Substitutions in a nanobody directed at a LAGLIDADG domain protein

The target is a homing endonuclease LAGLIDADG domain-containing protein from a Cloacimonadota bacterium, or possibly one domain of it. Its binding site combines a partly hydrophobic helical face with neighbouring strands.

Target sequence: MQLTIPLPASSQVLFGFIIDSMEGTAIHSQGADKNQLILTLHPSTLPELQTFCAAWNGYYINQPQLQLNLEAIMNTTNISYELHSPGEICNV

Starting nanobody sequence: EVQLVESGGGLVQAGESLRLSCAASGSTSSIYYMGWYRQPPGKQREGVAAINDDDITEYAESVKGRFAISKANAKNTVYLQMNSLRPEDTAVYYCKVIVGGSSYWGQGTQVTVSS

A model of the two together, with the target as the first chain:
């Protein structure tokens, strides 16, 4: 599956560096413009991605433009998985 | 087709230096992202250093102050200068490049640091 992650170019280096360091979670690539990147992942790694996104948002608590809403991202990309608190994946 | 050529690995003693190179060929697009990753024996791959087209850099905490990433813009080449090498730096080192919207990985180069 592919997710489009809205991030400015300046934050994409850190995001992509960490994601590619987490072998087996996701692979990052360039999005359609400088303000997004693409994650390619298997649906079984969504809980790991959700945990990472929560940590990322905590790190940027004072910069809401850098925070990620994984549920909204999945809805925008027409992904049928539903995110629960914590660690569960619901199929649709 | 983009092709990556990694070089500069080898066997060295602790405290010595190596310089890795990764040259990207076969693309007319600007390279957006270049990074070095490593897989130590029996461990998962981990990030070492990354640089983008605006010279924004990131380093793993374990290599800060010892390793330096750089690029040669005209050659589509990224370098990793590795100083004060330690036995725990022993790994297969991979470069990754994002160009033309796609990610590409090198085949890996072995770095072995003896005590």
């Amino acid at each position: 599956m592919q997710l489009t992650i809205p991030l400015p170019a300046s934050s994409q280096v850190l995001f992509g560096f960490i994601i590619d360091s987490m072998e087996g979670t996701a692979i990052h690539s360039q999005g359609a413009d400088k303000n997004q990147l693409i994650l390619t992942l298997h649906p079984s790694t969504l809980p790991e991605l959700q945990t990472f996104c929560a940590a990322w948002n905590g790190y940027y608590i004072n910069q809401p433009q850098l925070q990620l809403n994984l549920e909204a991202i999945m809805n925008t990309t027409n992904i049928s998985y539903e995110l629960h608190s914590p660690g569960e994946i619901c199929n649709v | 087709e983009v092709q990556l050529v990694e070089s500069g690995g080898g066997l060295v003693q602790a405290g010595e230096s190596l310089r890795l190179s990764c040259a990207a060929s076969g693309s007319t697009s600007s390279i957006y992202y270049m990074g070095w990753y490593r897989q130590p024996p029996g461990k998962q791959r981990e990030g070492v250093a990354a640089i983008n087209d605006d010279d924004i850099t990131e380093y793993a905490e374990s290599v800060k102050g010892r390793f330096a990433i750089s690029k040669a813009n005209a050659k589509n080449t990224v370098y990793l200068q590795m100083n004060s090498l330690r036995p725990e730096d022993t790994a297969v080192y991979y470069c990754k490049v994002i160009v033309g919207g796609s990610s590409y990985w090198g085949q890996g180069t072995q770095v072995t640091v003896s005590s």

All structures and binding effects described here are computed, not measured. Residues are numbered sequentially along each chain, without an antibody scheme.

Initially, the binder's CDR2 covers target helix residues S10, V13, L14 and F17, while binder Y37 and K96 engage target D20. CDR1 and CDR3 reach the target strand at H28, S29 and Q30. Each step modifies the current lead, the best binder so far, and substitutions are carried forward only when predicted binding improves.

If I56Y is introduced into the starting binder, predicted binding stays about the same. The tyrosine keeps isoleucine's contacts with target S10 and V13 and reaches A9, but contacts elsewhere are both gained and lost.

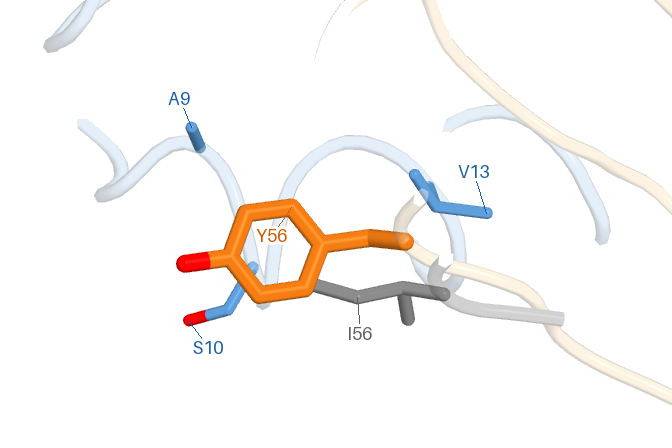
I56Y beside target A9, S10 and V13, with the old side chain gray, the new one orange and target residues blue. Throughout, dashed lines are the polar contacts of just the one model drawn; the discussion ignores those that don't recur across predictions.

The Y33R mutant is expected to bind less avidly than the current lead. Binder Y33 lies against target V13 and H28, a surface that may suit a ring better than a flexible cation, although the mutant cannot be placed reliably.

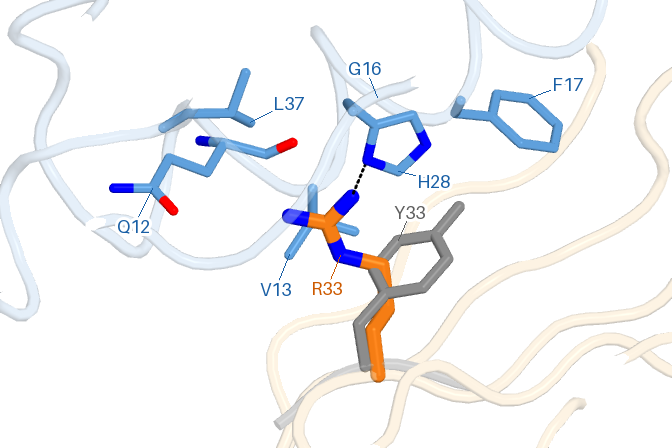
Y33R with target V13, F17 and H28.

With Y32F/A50G/Y59R, computed binding comes out weaker. Binder Y32, hydrogen-bonded to target Q12, loses its hydroxyl, and binder A50, resting on target F17, loses its methyl. Either could matter, but the binding geometry is uncertain and no substitution is isolated.

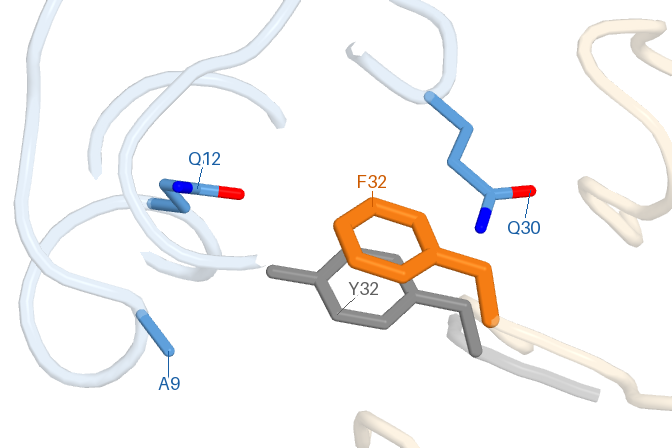
Y32F with target A9, Q12 and Q30.

Judged against the current lead, the Y32W/Y33H/E58D variant's predicted hold is far looser. It replaces both CDR1 tyrosines and shortens the side chain spanning target V13, L14 and F17. No dependable model shows which change costs most.

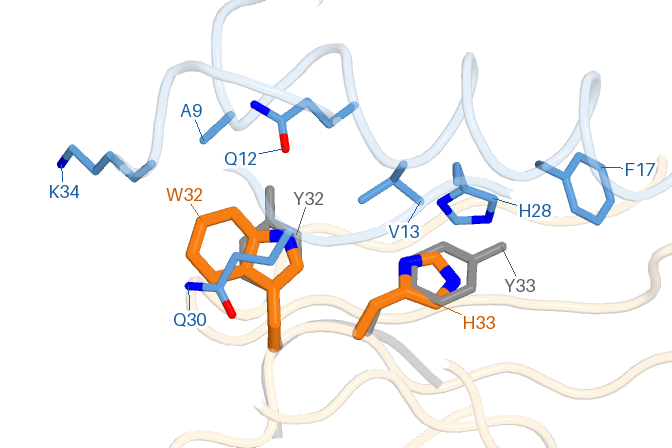
Y32W/Y33H with target Q12, V13, H28 and Q30.

The Y59T variant is predicted to bind much like the current lead. Binder Y59 only grazes target F17 and threonine finds no lasting contact, suggesting a peripheral position.

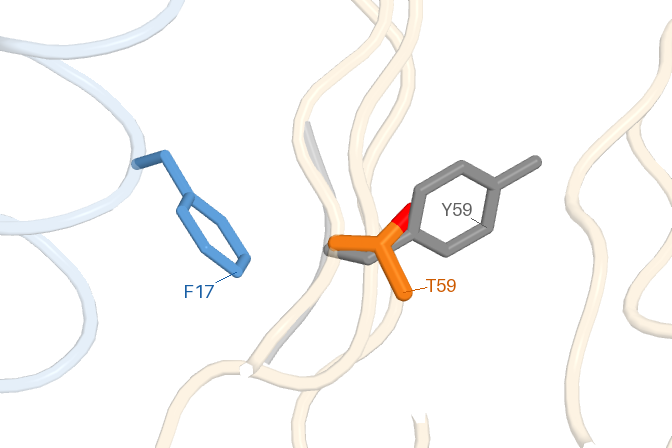
Y59T near target F17.

If G101R is introduced into CDR3, predicted binding improves. Glycine scarcely reaches the strand, whereas arginine hydrogen-bonds to the target Q30 backbone and lies against target I38. Binder G100 also gains a backbone-to-backbone bond with Q30, and binder Y32 meets target S29. Closer engagement of the strands plausibly outweighs lost framework contacts with target F17, D20 and E23. This variant becomes the current lead.

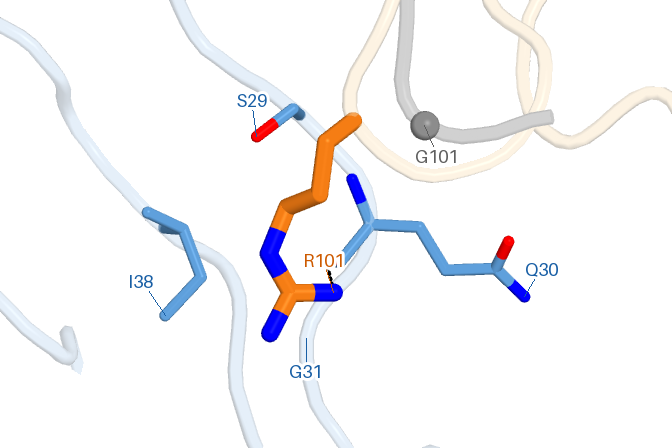
G101R with target S29, Q30 and I38, the old binder superimposed on the new pose.

The S30N/Y32V/Y59V mutant is expected to bind far less avidly than this lead. Binder V32 still touches target Q30 but lacks tyrosine's bond to Q12 and contact with S29, and binder R101 loses its strand contacts. Since binder positions 30 and 59 hardly meet the target, Y32V is the likeliest cause, though it is not tested alone.

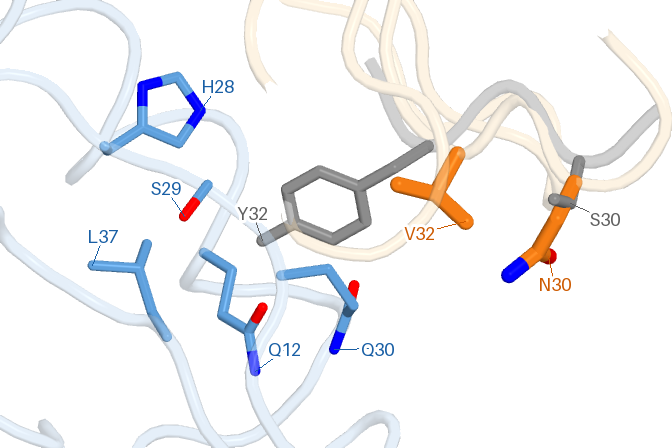
S30N/Y32V with target Q12, S29 and Q30.

With I56K/E58Q/G100K, modelled binding comes out weaker. Binder K100 preserves the backbone bond to target Q30, but positions 56 and 58 both lose contact with target V13. Poorer coverage of that hydrophobic side chain may explain the decline.

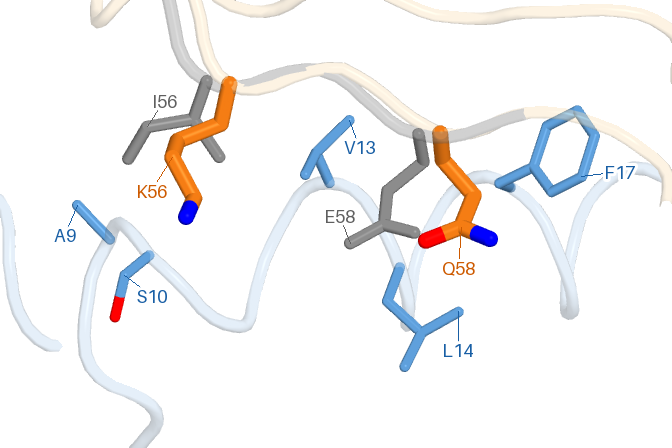
I56K/E58Q with target S10, V13, L14 and F17.

Against the current lead, the E58V/I98G/R101G variant's computed hold is looser. Binder V58 retains glutamate's helix contacts, while the glycines give up packing against target H28, S29 and I38, and CDR3 loses its hydrogen bonds to Q30. New strand bonds from binder Y32 apparently do not compensate.

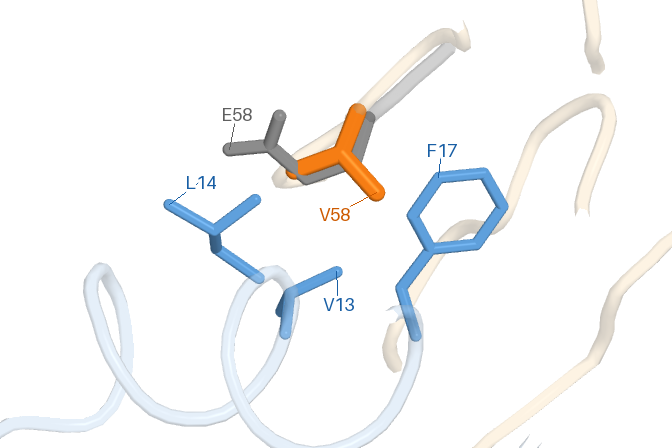
E58V with target V13, L14 and F17.

The I56Y variant, now in the presence of binder R101, is predicted to bind about as well as the current lead. The ring exchanges target V13 for A9, and binder N52 gains a hydrogen bond to the A9 backbone, with no clear net benefit.

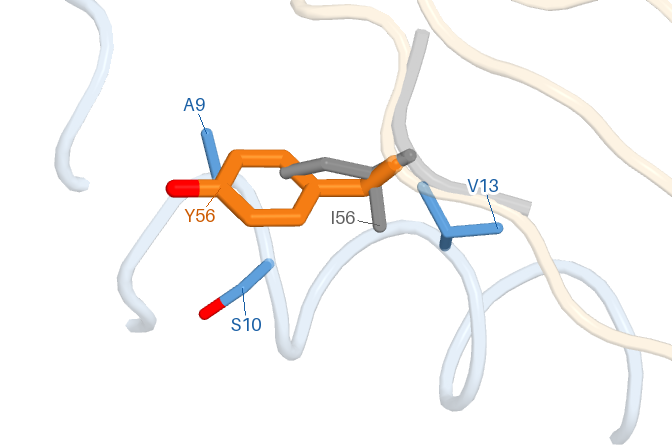
I56Y with target A9, S10 and V13.

If E58V is introduced alone, predicted binding stays about the same. Valine covers target V13, L14 and F17 as glutamate does, so the charge appears dispensable. This also points to the CDR3 glycines as the source of the loss with E58V/I98G/R101G.

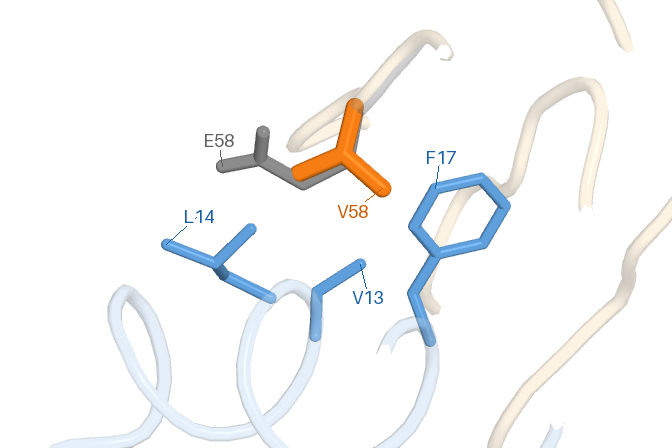
E58V beside target V13, L14 and F17.

The I56F/Y59I/K96Y mutant is expected to bind roughly as the current lead does. Binder F56 adds a contact with target A9, while position 59 remains marginal. Binder Y96 touches target D20 but cannot form lysine's salt bridge. Either that bridge contributes little or gains along the helix offset its loss.

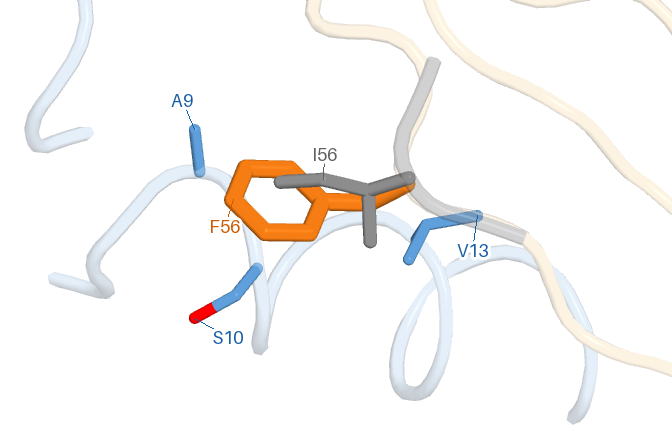
I56F with target A9, S10 and V13.

With Y32L/I56N/E58D, computed binding comes out far weaker. Leucine cannot reproduce the hydrogen bond to target Q12, and short polar side chains seem poorly suited to the patch around target V13. These remain chemical inferences, as the complex cannot be modelled with confidence.

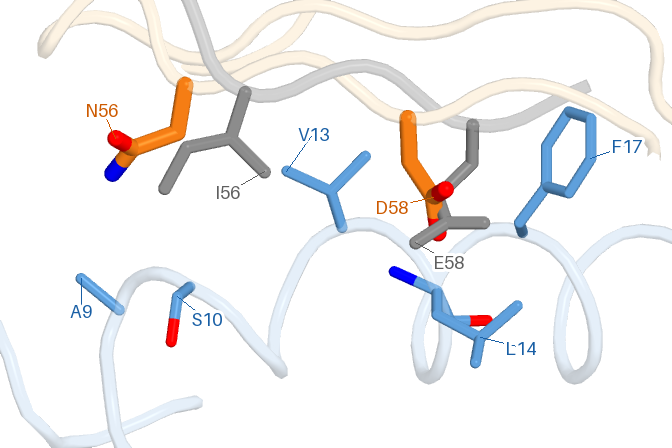
I56N/E58D with target S10, V13, L14 and F17.

Judged against the current lead, the D54E/I56Y/E58V variant's predicted hold is firmer. In CDR2, position 54 trades a salt bridge with target K34 for contact with target A9. Binder Y56 and N52 also engage A9, while V58 covers target V13, L14 and F17. Because I56Y and E58V are each neutral alone, the gain may come from the longer glutamate or from the combination. All three substitutions join G101R in the current lead.

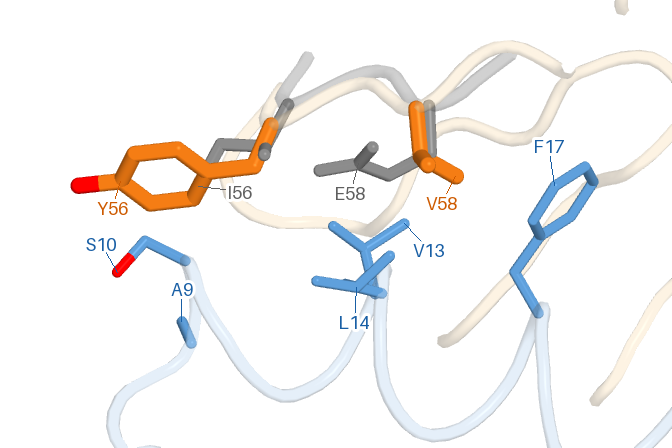
I56Y/E58V with target A9, S10, V13, L14 and F17.

The S30H variant is essentially no different from this lead in predicted binding. At this CDR1 position, serine and histidine alike merely brush target Q30.

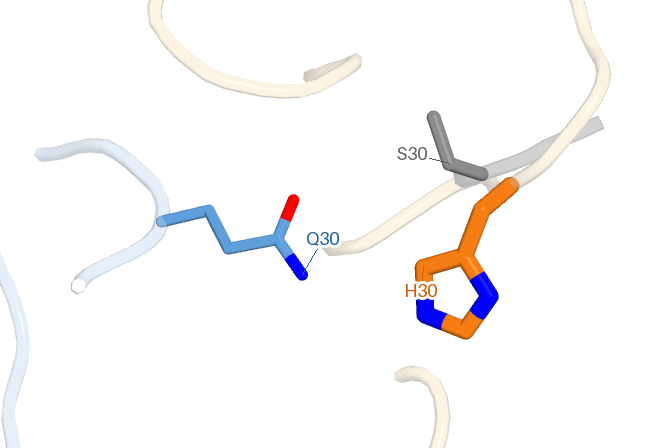
S30H near target Q30.

If Y56T/G100R/R101G is introduced, predicted binding weakens sharply. Moving the arginine back one position removes the lead's hydrogen bonds from binder G100 to target Q30 and from binder R101 to its present partner, target Q2. Binder T56 touches target V13, but positions 52, 54 and 56 all release target A9. Both loops thus lose contacts, which restored framework interactions apparently cannot replace.

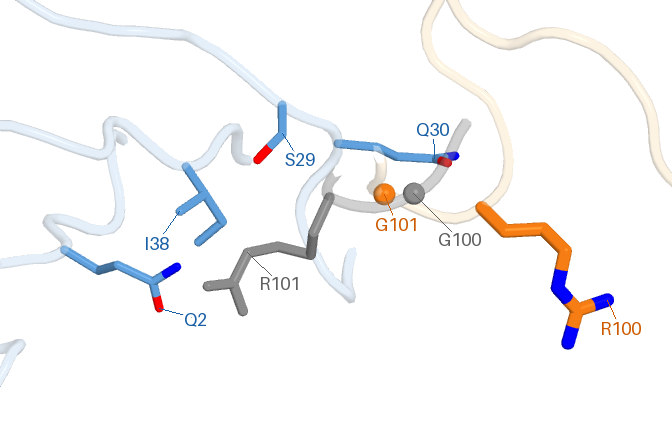
G100R/R101G with target Q2, S29, Q30 and I38.

The N52R mutant is expected to bind far less avidly than the current lead. The arginine contacts target A9 and V13 and hydrogen-bonds to Q12, but asparagine's bond to the A9 backbone disappears, as does binder E54's contact there. A bulky cation may disturb the fit of CDR2, although the contacts alone do not explain so large a loss.

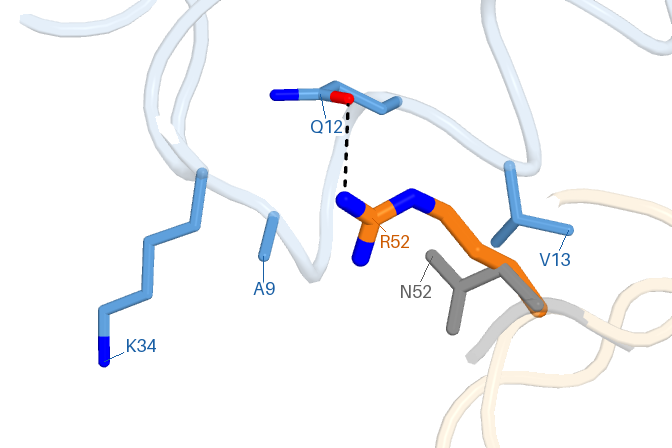
N52R with target A9, Q12, V13 and K34.

The best design overall is therefore D54E/I56Y/E58V/G101R. It is predicted to bind far better than the starting nanobody, and its interface is modelled with moderate confidence.

Final sequence: EVQLVESGGGLVQAGESLRLSCAASGSTSSIYYMGWYRQPPGKQREGVAAINDEDYTVYAESVKGRFAISKANAKNTVYLQMNSLRPEDTAVYYCKVIVGRSSYWGQGTQVTVSS

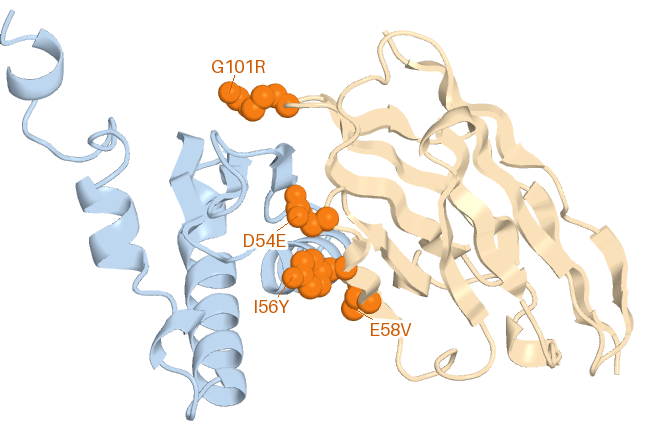
The final complex, with the target pale blue, the binder pale orange and side chains that differ from the start as orange spheres.

The predictions favor a binder that engages the helical face and the strands together. On the helix, they favor a compact hydrogen-bonding N52 at the target A9 backbone, with binder E54, Y56 and V58 as a set: a longer acidic side chain and a ring beside target A9, and a nonpolar side chain over target V13, L14 and F17. Toward the strands, they favor tyrosines at binder positions 32 and 33, hydrophobic I98, a backbone bond from position 100 to target Q30, and arginine's long, hydrogen-bonding side chain at 101. Binder Y37 and K96 supply polar partners for target D20, though the salt bridge may be replaceable, and binder positions 30 and 59 appear tolerant. The predictions disfavor arginine at binder positions 33 and 52 and, on the less direct evidence of combined substitutions, replacement of Y32, polar nonaromatic residues at 56, aspartate at 58 and glycine at 98.